Nanobody mutations against ribosomal protein uL23

The target is large ribosomal subunit protein uL23 from Chthonomonas.

Target sequence: MRDPHEIIERPLLTEKTNAQAGLNKYHFRVRLDANKFEIAQAIQTIYAHQGVKVLSVNTMRVKGKKRRALVRGGKPGYSPTWKKAIVTTDRPLTLFEGV

Starting nanobody, numbered sequentially along the chain: DVQLQASGGGSVQAGGSLRLSCVASQNIFELWSVGWYRQVPGSQRERVALIWFGLTHYAGSVEGRFTISRDNAKNSIYLQMNNLKPEDSAVYYCRAREDRSYWGQGTQVTVSS

Modelled complex:
């Protein structure tokens, strides 16, 4: 398995994602090429100390913002597409052990 | 762009200690993951220690001997290396990451038998 911390790039922490934490649903930015099995395994590895089990993973691509063309007559570019994962766990998960 | 300056490497006898430091040119907040990596010539760079959103993780080969820490007020990342072994000899690189990664230039650690 690839490095779990390279697969799971960061937790997503917004008001919407905080509301879903009460349902044991947690949002992460993940590698674009990660599949659901890699994501589930990575989460269980990173948070093994909390004894969580991953019940499901849902993934979706999030399209980057449109950027202006770099040259006249060229195609407009986009900021990078990224992948979001919503992970459902069997128990509450503490995402950030900060200060 | 963030610039990272690593230091603290050197030569030490097996069983000795070294402390590596990495200073960033701007704030590295807790939303950034920070880590130390090492590389022996001819091998891929491997992760030694990581702080990832408040969680610490160590490679099995260094667990219990190495300690990563950060001091956000000083924009600094540290690696305390105790009970050093010859197999710990490598160039050590610090890394800071939000969406993209920034790397230090590396500092050589050499451990003699």
């Amino acid at each position: 398995m690839r490095d779990p911390h390279e697969i799971i790039e960061r937790p997503l922490l917004t008001e919407k994602t905080n509301a879903q934490a009460g349902l044991n649903k947690y949002h992460f930015r993940v590698r674009l090429d990660a599949n659901k099995f890699e994501i589930a395994q990575a989460i269980q590895t990173i948070y093994a100390h909390q004894g969580v089990k991953v019940l499901s993973v849902n993934t979706m691509r999030v399209k980057g913002k449109k950027r202006r063309a770099l040259v006249r007559g060229g195609k407009p570019g986009y900021s990078p597409t990224w992948k979001k994962a919503i992970v459902t766990t069997d128990r509450p998960l503490t995402l950030f052990e900060g200060v | 762009d963030v610039q990272l300056q690593a230091s603290g490497g050197g030569s030490v006898q097996a069983g000795g200690s070294l402390r590596l430091s990495c200073v960033a040119s701007q704030n590295i907040f807790e939303l950034w993951s920070v880590g130390w990596y090492r590389q022996v010539p001819g091998s891929q760079r491997e992760r030694v220690a990581l702080i990832w959103f408040g969680l610490t993780h160590y490679a099995g080969s260094v667990e219990g001997r190495f300690t990563i820490s950060r001091d956000n007020a000083k924009n600094s990342i540290y690696l305390q290396m105790n009970n050093l072994k010859p197999e710990d000899s490598a160039v050590y690189y610090c890394r800071a990451r939000e969406d993209r990664s920034y790397w230090g230039q590396g500092t050589q650690v050499t451990v003699s038998s």

All structures and binding effects here are computed predictions, and none has been measured.

The first mutant combines L50F, G54I and R95T, and it ranks lower than the starting design. Originally, nanobody L50 rests against target H5, G54 grazes the target's F96 to G98 loop, and R95 forms a salt bridge with target E6. The mutant has no reliable pose, so its contacts are unknown, but threonine cannot supply the charge for that bridge.

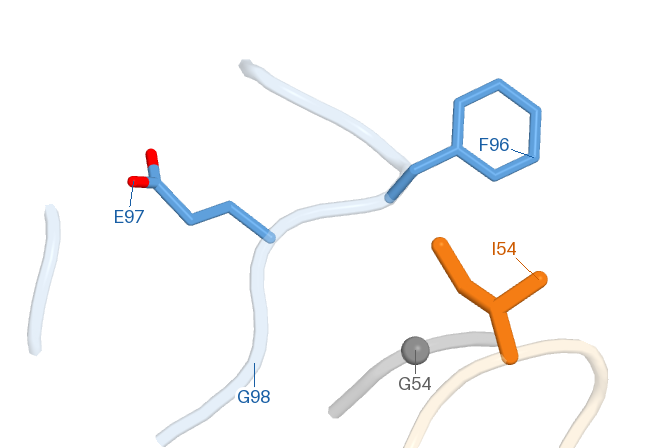
G54I beside target F96, E97 and G98, with the old side chain in gray, the new one in orange and target residues in blue. These views use one predicted model apiece and draw its polar contacts as dashes; some don't hold up in repeat predictions, and the text doesn't count them.

E30I with G54K is computed to be unfavorable, and no convincing pose emerges. In the starting design, E30 in CDR1 lies against target F96. Isoleucine looks a reasonable partner for that ring, so one possible reading is that lysine fits poorly where the CDR2 glycine skirts the target.

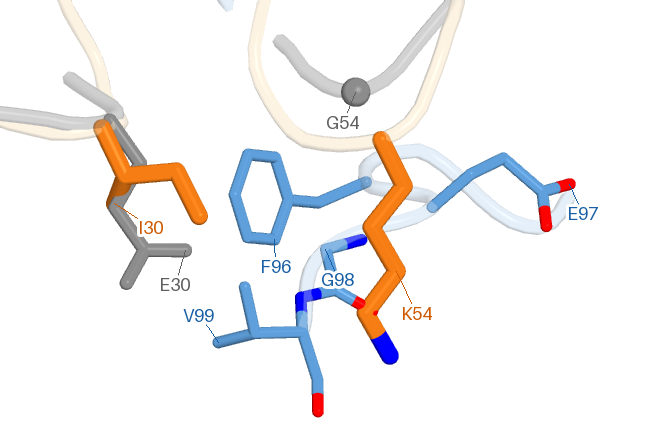
E30I and G54K laid onto the earlier pose, near target F96, E97, G98 and V99.

With L55Y and R100N, the modelled interface improves. L55 in CDR2 packs against target Y47, H49 and E97. Tyrosine keeps H49 and E97, reaches F96, and hydrogen bonds to target Q50 and the backbone of T94. A ring with a polar tip suits this mixed surface and probably explains the gain, since nanobody position 100 makes no lasting contact either way. Both mutations carry forward.

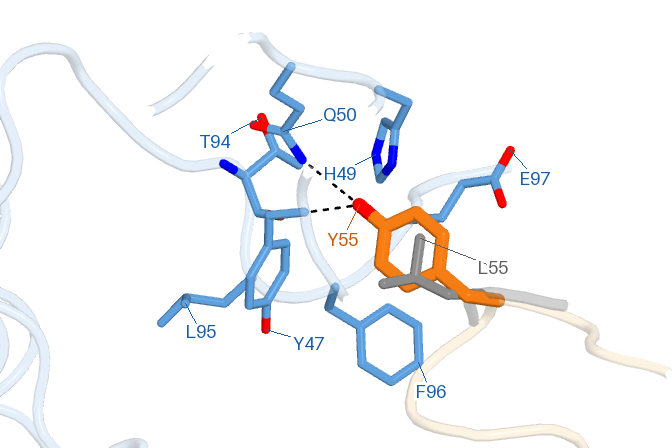
L55Y among target Y47, H49, Q50, T94, L95, F96 and E97.

Adding E30F, W52E and R97N is predicted to weaken binding greatly. In the best design so far, W52 in CDR2 covers target H5, I8, P11, I46 and Y47, while R97 in CDR3 pairs with target E6 and hydrogen bonds to the H5 backbone. The mutant cannot be placed reliably. Putting a charge on a largely hydrophobic patch and removing one beside an acid could both be costly.

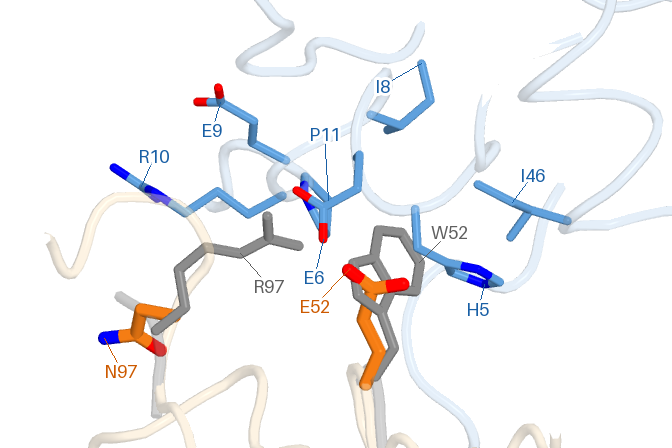
W52E and R97N laid onto the earlier pose, near target H5, E6, I8, P11 and I46.

G54E plus R97K ranks far lower, with no dependable pose. Lysine keeps the charge of nanobody R97 but lacks the guanidinium group that can bind target E6 and the H5 backbone together. Glutamate at 54 would also sit near the like-charged target E97, so either change could be responsible.

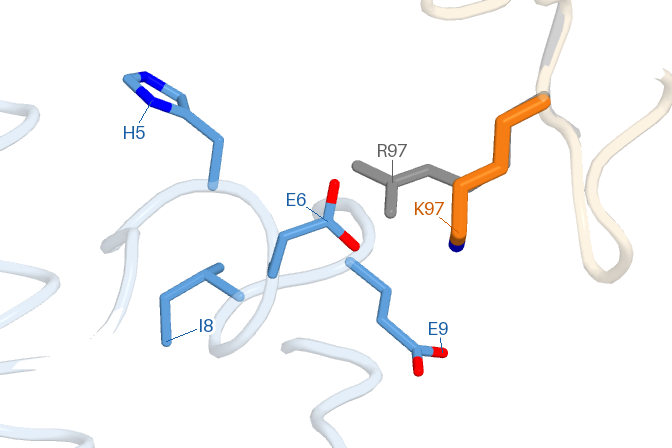
R97K laid onto the earlier pose, beside target H5, E6, I8 and E9.

The modelled interface deteriorates sharply with R95Y and D99E. Nanobody R95 pairs with target E6, and D99 in CDR3 pairs with target R10 and R29. Glutamate preserves a charge while tyrosine removes one, which makes R95Y the likelier suspect, though there is no trustworthy pose to check.

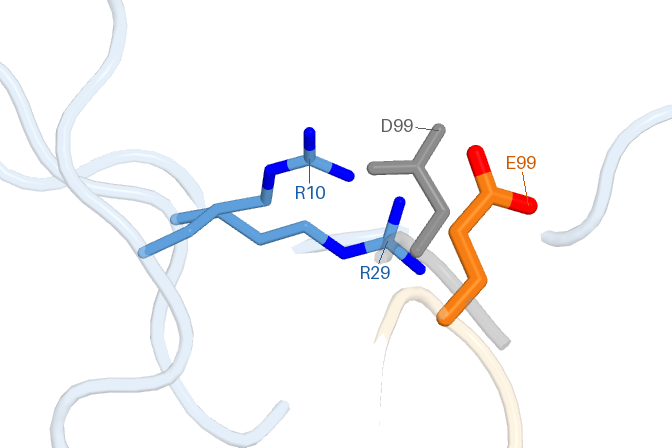
D99E beside target R10 and R29.

Together, F29S, H57F and D99Q are predicted to boost binding substantially. Nanobody position 29 has no lasting contact before or after. F57 gives up histidine's hydrogen bond to target H5 but packs against both H5 and I46. Q99 loses the salt bridges and only brushes target R29 and P80. Meanwhile, nanobody L31 leaves target F96, and W32 settles against target E9, R10 and R29. The new packing may outweigh the lost charge pairs, although no single mutation can take the credit. This becomes the best design so far.

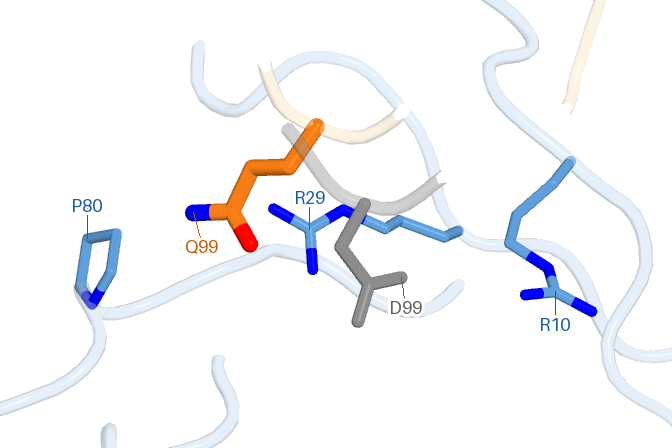
D99Q near target R10, R29 and P80.

G54L with Y55R is computed to be strongly unfavorable. L54 gains packing on target F96, and R55 hydrogen bonds to the target I46 backbone while touching Y47 and E97. However, tyrosine's hydrogen bonds and its packing on target H49, L95 and F96 disappear. Nanobody F53 also loses target R10 and its backbone hydrogen bond with target E97, suggesting that CDR2 has shifted.

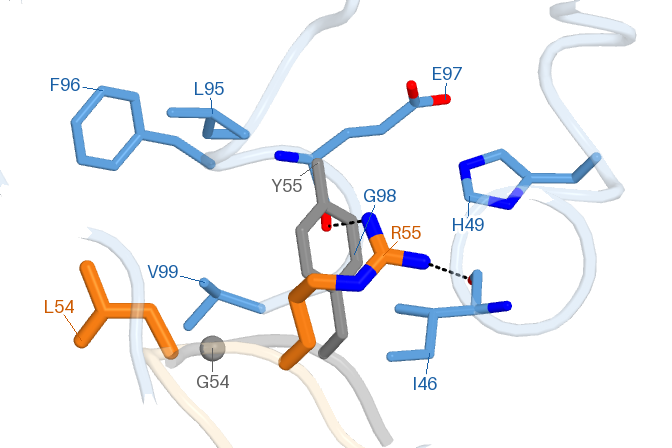
Y55R and G54L near target I46, H49, L95, F96 and E97.

The W52I and F53M mutant ranks much lower. Of the broad patch under nanobody W52, isoleucine reaches only target H5, and the hydrogen bond to the target E9 backbone is gone. M53 copes better, keeping target P11, F96 and the E97 backbone bond while exchanging R10 for Y47. Nanobody R97 also loses a salt bridge with target E9. Hydrophobicity alone seems insufficient at 52, where the indole's breadth probably matters.

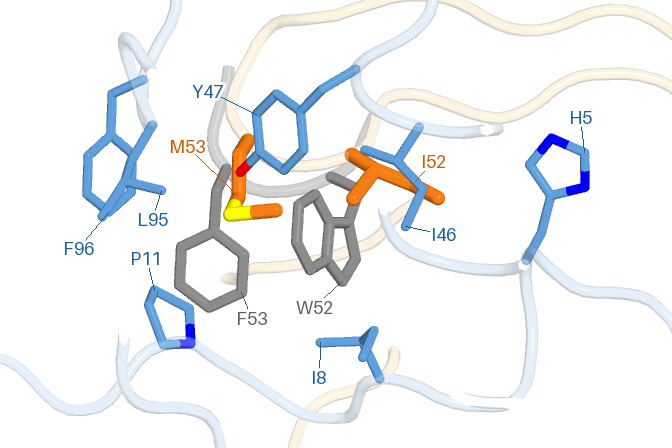
F53M and W52I against target H5, I8, P11, I46, Y47, L95 and F96.

F53W and Y55W are predicted to diminish binding. W53 keeps phenylalanine's contacts and hydrogen bonds to the target E9 backbone, while nanobody W52 switches its bond from E9 to I8. W55 packs broadly and bonds to the target L95 backbone, but loses tyrosine's bonds to Q50 and T94. Nanobody W32 also leaves target R10. Those losses may matter, but the contacts do not clearly explain the result.

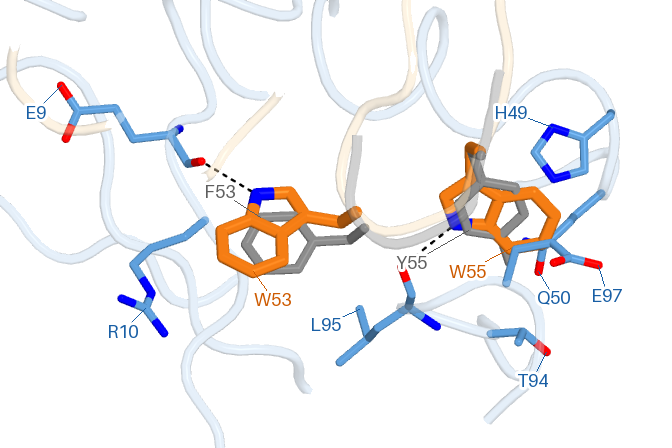
Y55W and F53W near target E9, R10, H49, Q50, T94, L95 and E97.

Pairing F53I with R97K makes the modelled interface deteriorate severely, leaving no reliable pose. The F53 ring normally lies against target R10, P11 and F96, a surface that a short, branched side chain may cover poorly. Lysine may also struggle to reproduce arginine's links to target E6, E9 and the H5 backbone.

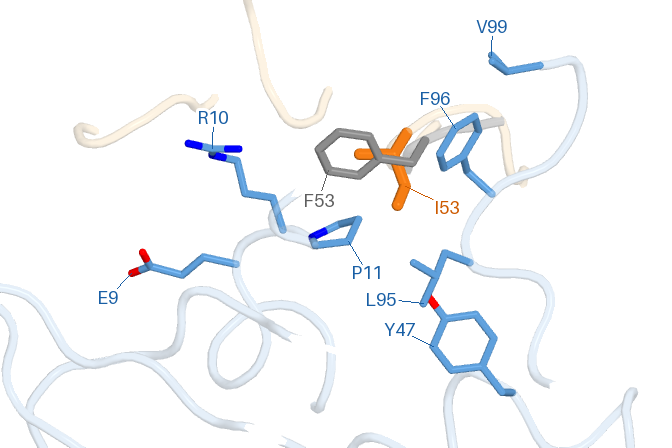
F53I near target R10, P11, Y47, L95 and F96.

For Y55S with R97Y, the prediction is much weaker binding. Serine only grazes target L95 and E97, so a hydroxyl without the ring apparently cannot span this site. Nanobody Y97 packs against and hydrogen bonds to target E9, but cannot form arginine's salt bridges. The backbone bond between nanobody F53 and target E97 goes too.

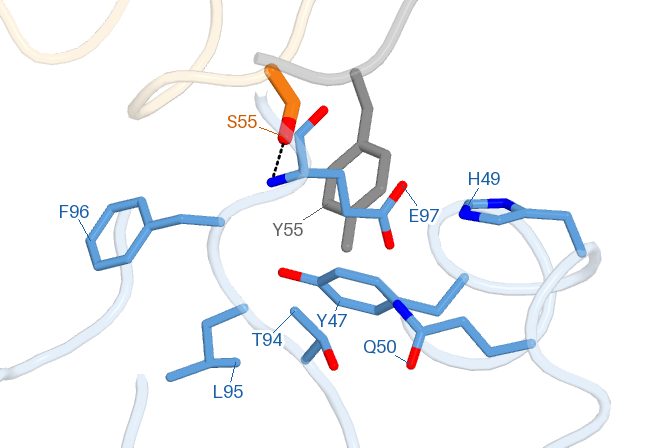
Y55S among target Y47, H49, Q50, T94, L95, F96 and E97.

A mutant carrying L50P, G54K and R95K ranks far lower and finds no convincing pose. Proline replaces the leucine against target H5 and could distort the strand leading into CDR2. Lysine adds bulk at 54, and at 95 it offers target E6 a shorter reach than arginine does.

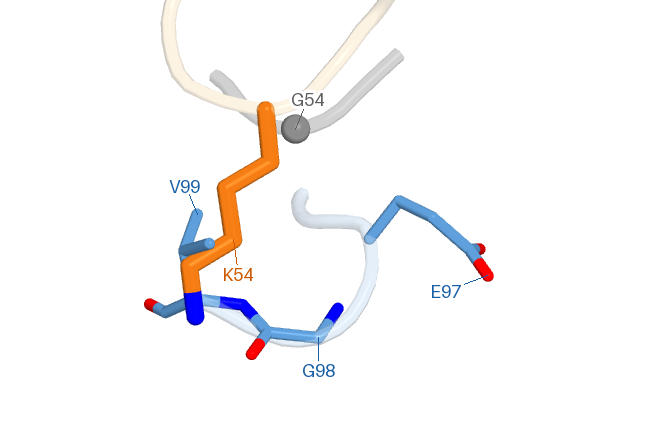
G54K laid onto the earlier pose, beside target E97, G98 and V99.

F57R together with E98R is computed to be favorable. R57 still packs against target H5 and replaces phenylalanine's packing on I46 with a hydrogen bond to its backbone. Framework R47 of the nanobody stops packing on H5. Nanobody position 98 has no lasting contact either way, though the added positive charge might suit the target's acidic residues. Both mutations are kept in the best design so far.

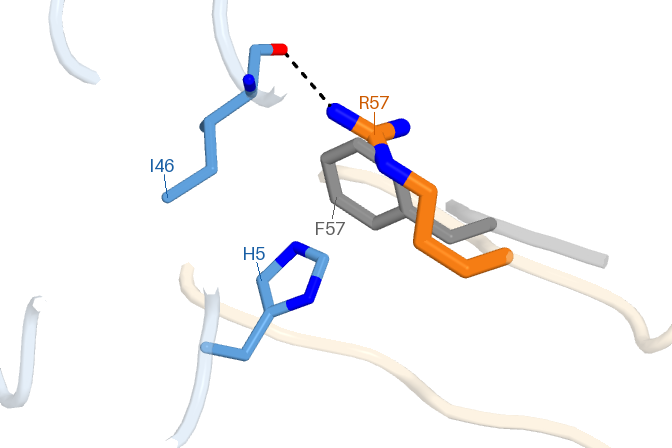
F57R beside target H5 and I46.

L50P, F53Y and Y55E are predicted to weaken binding drastically, and the pose is uncertain. Besides the proline's possible strain, glutamate removes the ring at 55 and brings a negative charge toward target E97. These changes obscure whether a hydroxyl at 53 is tolerated.

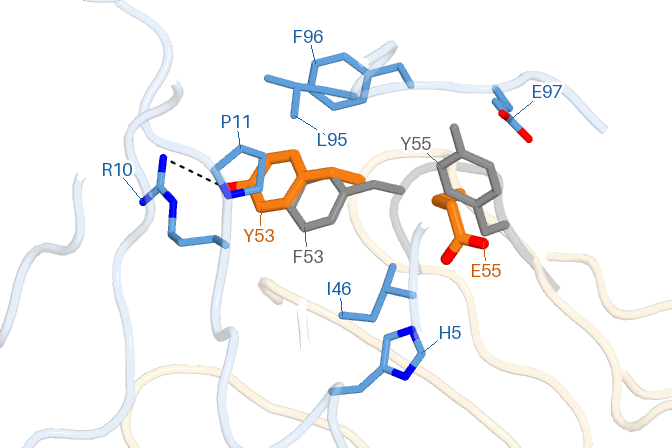
Y55E and F53Y near target R10, P11, I46, L95, F96 and E97.

The combination of L50Q, F53I and G54W is highly unfavorable in the computation. No dependable pose shows the cause. It makes the contact with target H5 more polar, removes the ring facing target P11 and F96, and puts the largest side chain where glycine just skims target E97.

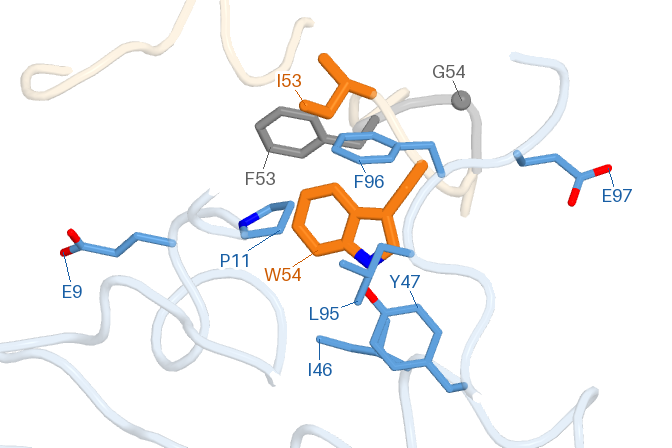
G54W and F53I laid onto the earlier pose, near target P11, I46, Y47, F96 and E97.

With W52V and R97W, the design ranks much lower and cannot be placed with confidence. Valine is probably too small for the target patch around I8, P11 and I46, as isoleucine appeared to be. Tryptophan at 97 has no charge to offer target E6 and E9.

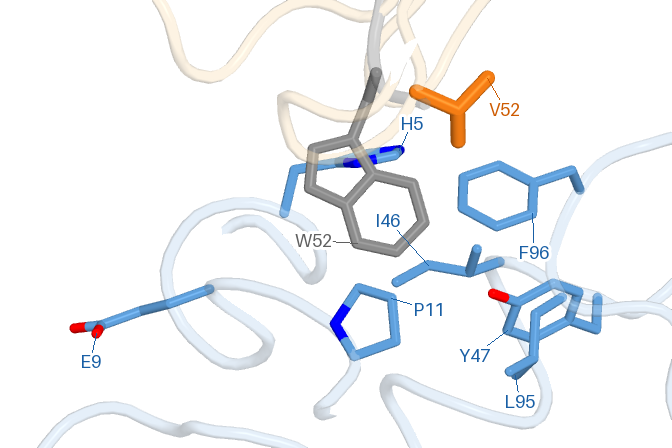
W52V near target H5, E9, P11, I46 and Y47.

W32E, Y55F and R95Y make the modelled interface deteriorate markedly, with no reliable pose. Glutamate removes the CDR1 ring lying on target E9, R10 and R29. Phenylalanine lacks the hydroxyl available to target Q50 and T94, and tyrosine cannot form a salt bridge with target E6. Their separate costs are unknown.

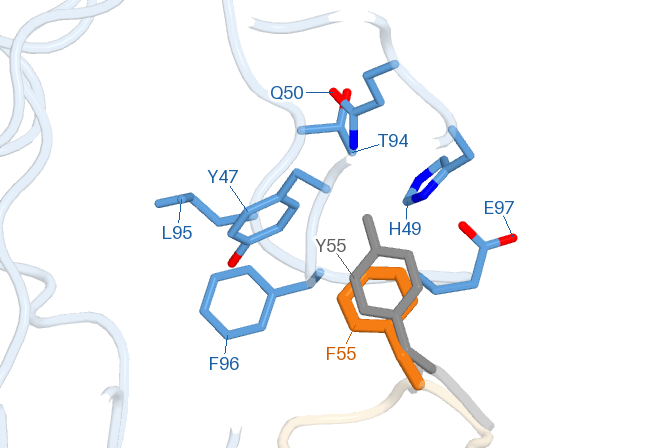
Y55F laid onto the earlier pose, among target Y47, H49, Q50, T94, L95, F96 and E97.

G54L with R57K is predicted to diminish binding greatly, and its pose is unresolved. Lysine may miss arginine's hydrogen bond to the target I46 backbone. However, histidine and phenylalanine both give a pose at 57, so suspicion also falls on replacing the glycine.

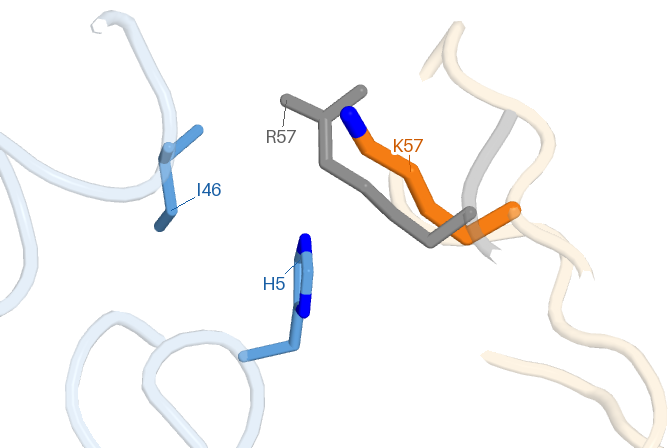
R57K beside target H5 and I46.

The best design overall carries F29S, L55Y, H57R, E98R, D99Q and R100N. It ranks far higher than the start, and its predicted interface is moderately confident.

Final sequence: DVQLQASGGGSVQAGGSLRLSCVASQNISELWSVGWYRQVPGSQRERVALIWFGYTRYAGSVEGRFTISRDNAKNSIYLQMNNLKPEDSAVYYCRARRQNSYWGQGTQVTVSS

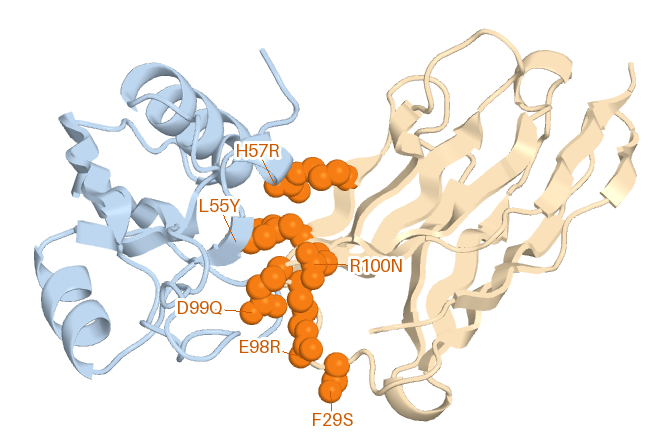
The final complex, with the target in pale blue, the nanobody in pale orange and side chains that differ from the start as orange spheres.

For this target, the predictions favor an aromatic CDR2 core. That means tryptophan at 52 over target H5, I8, P11, I46 and Y47, phenylalanine at 53 against target R10, P11 and F96, and tyrosine at 55 to combine packing with hydrogen bonds to target Q50 and T94. Nanobody W32 adds packing on target E9, R10 and R29.

Around that core, they favor arginines at 95 and 97 facing target E6, with 97 also reaching E9. Nanobody R47, unchanged throughout, pairs with target D3, while L50 and R57 rest on target H5. An acid at 99 appears dispensable.

The predictions argue against shrinking or enlarging the core rings, replacing the CDR3 arginines at 95 and 97 even with lysine, substituting L50, or adding a side chain at G54. Every mutant changes several positions at once, so these preferences are inferences from combinations.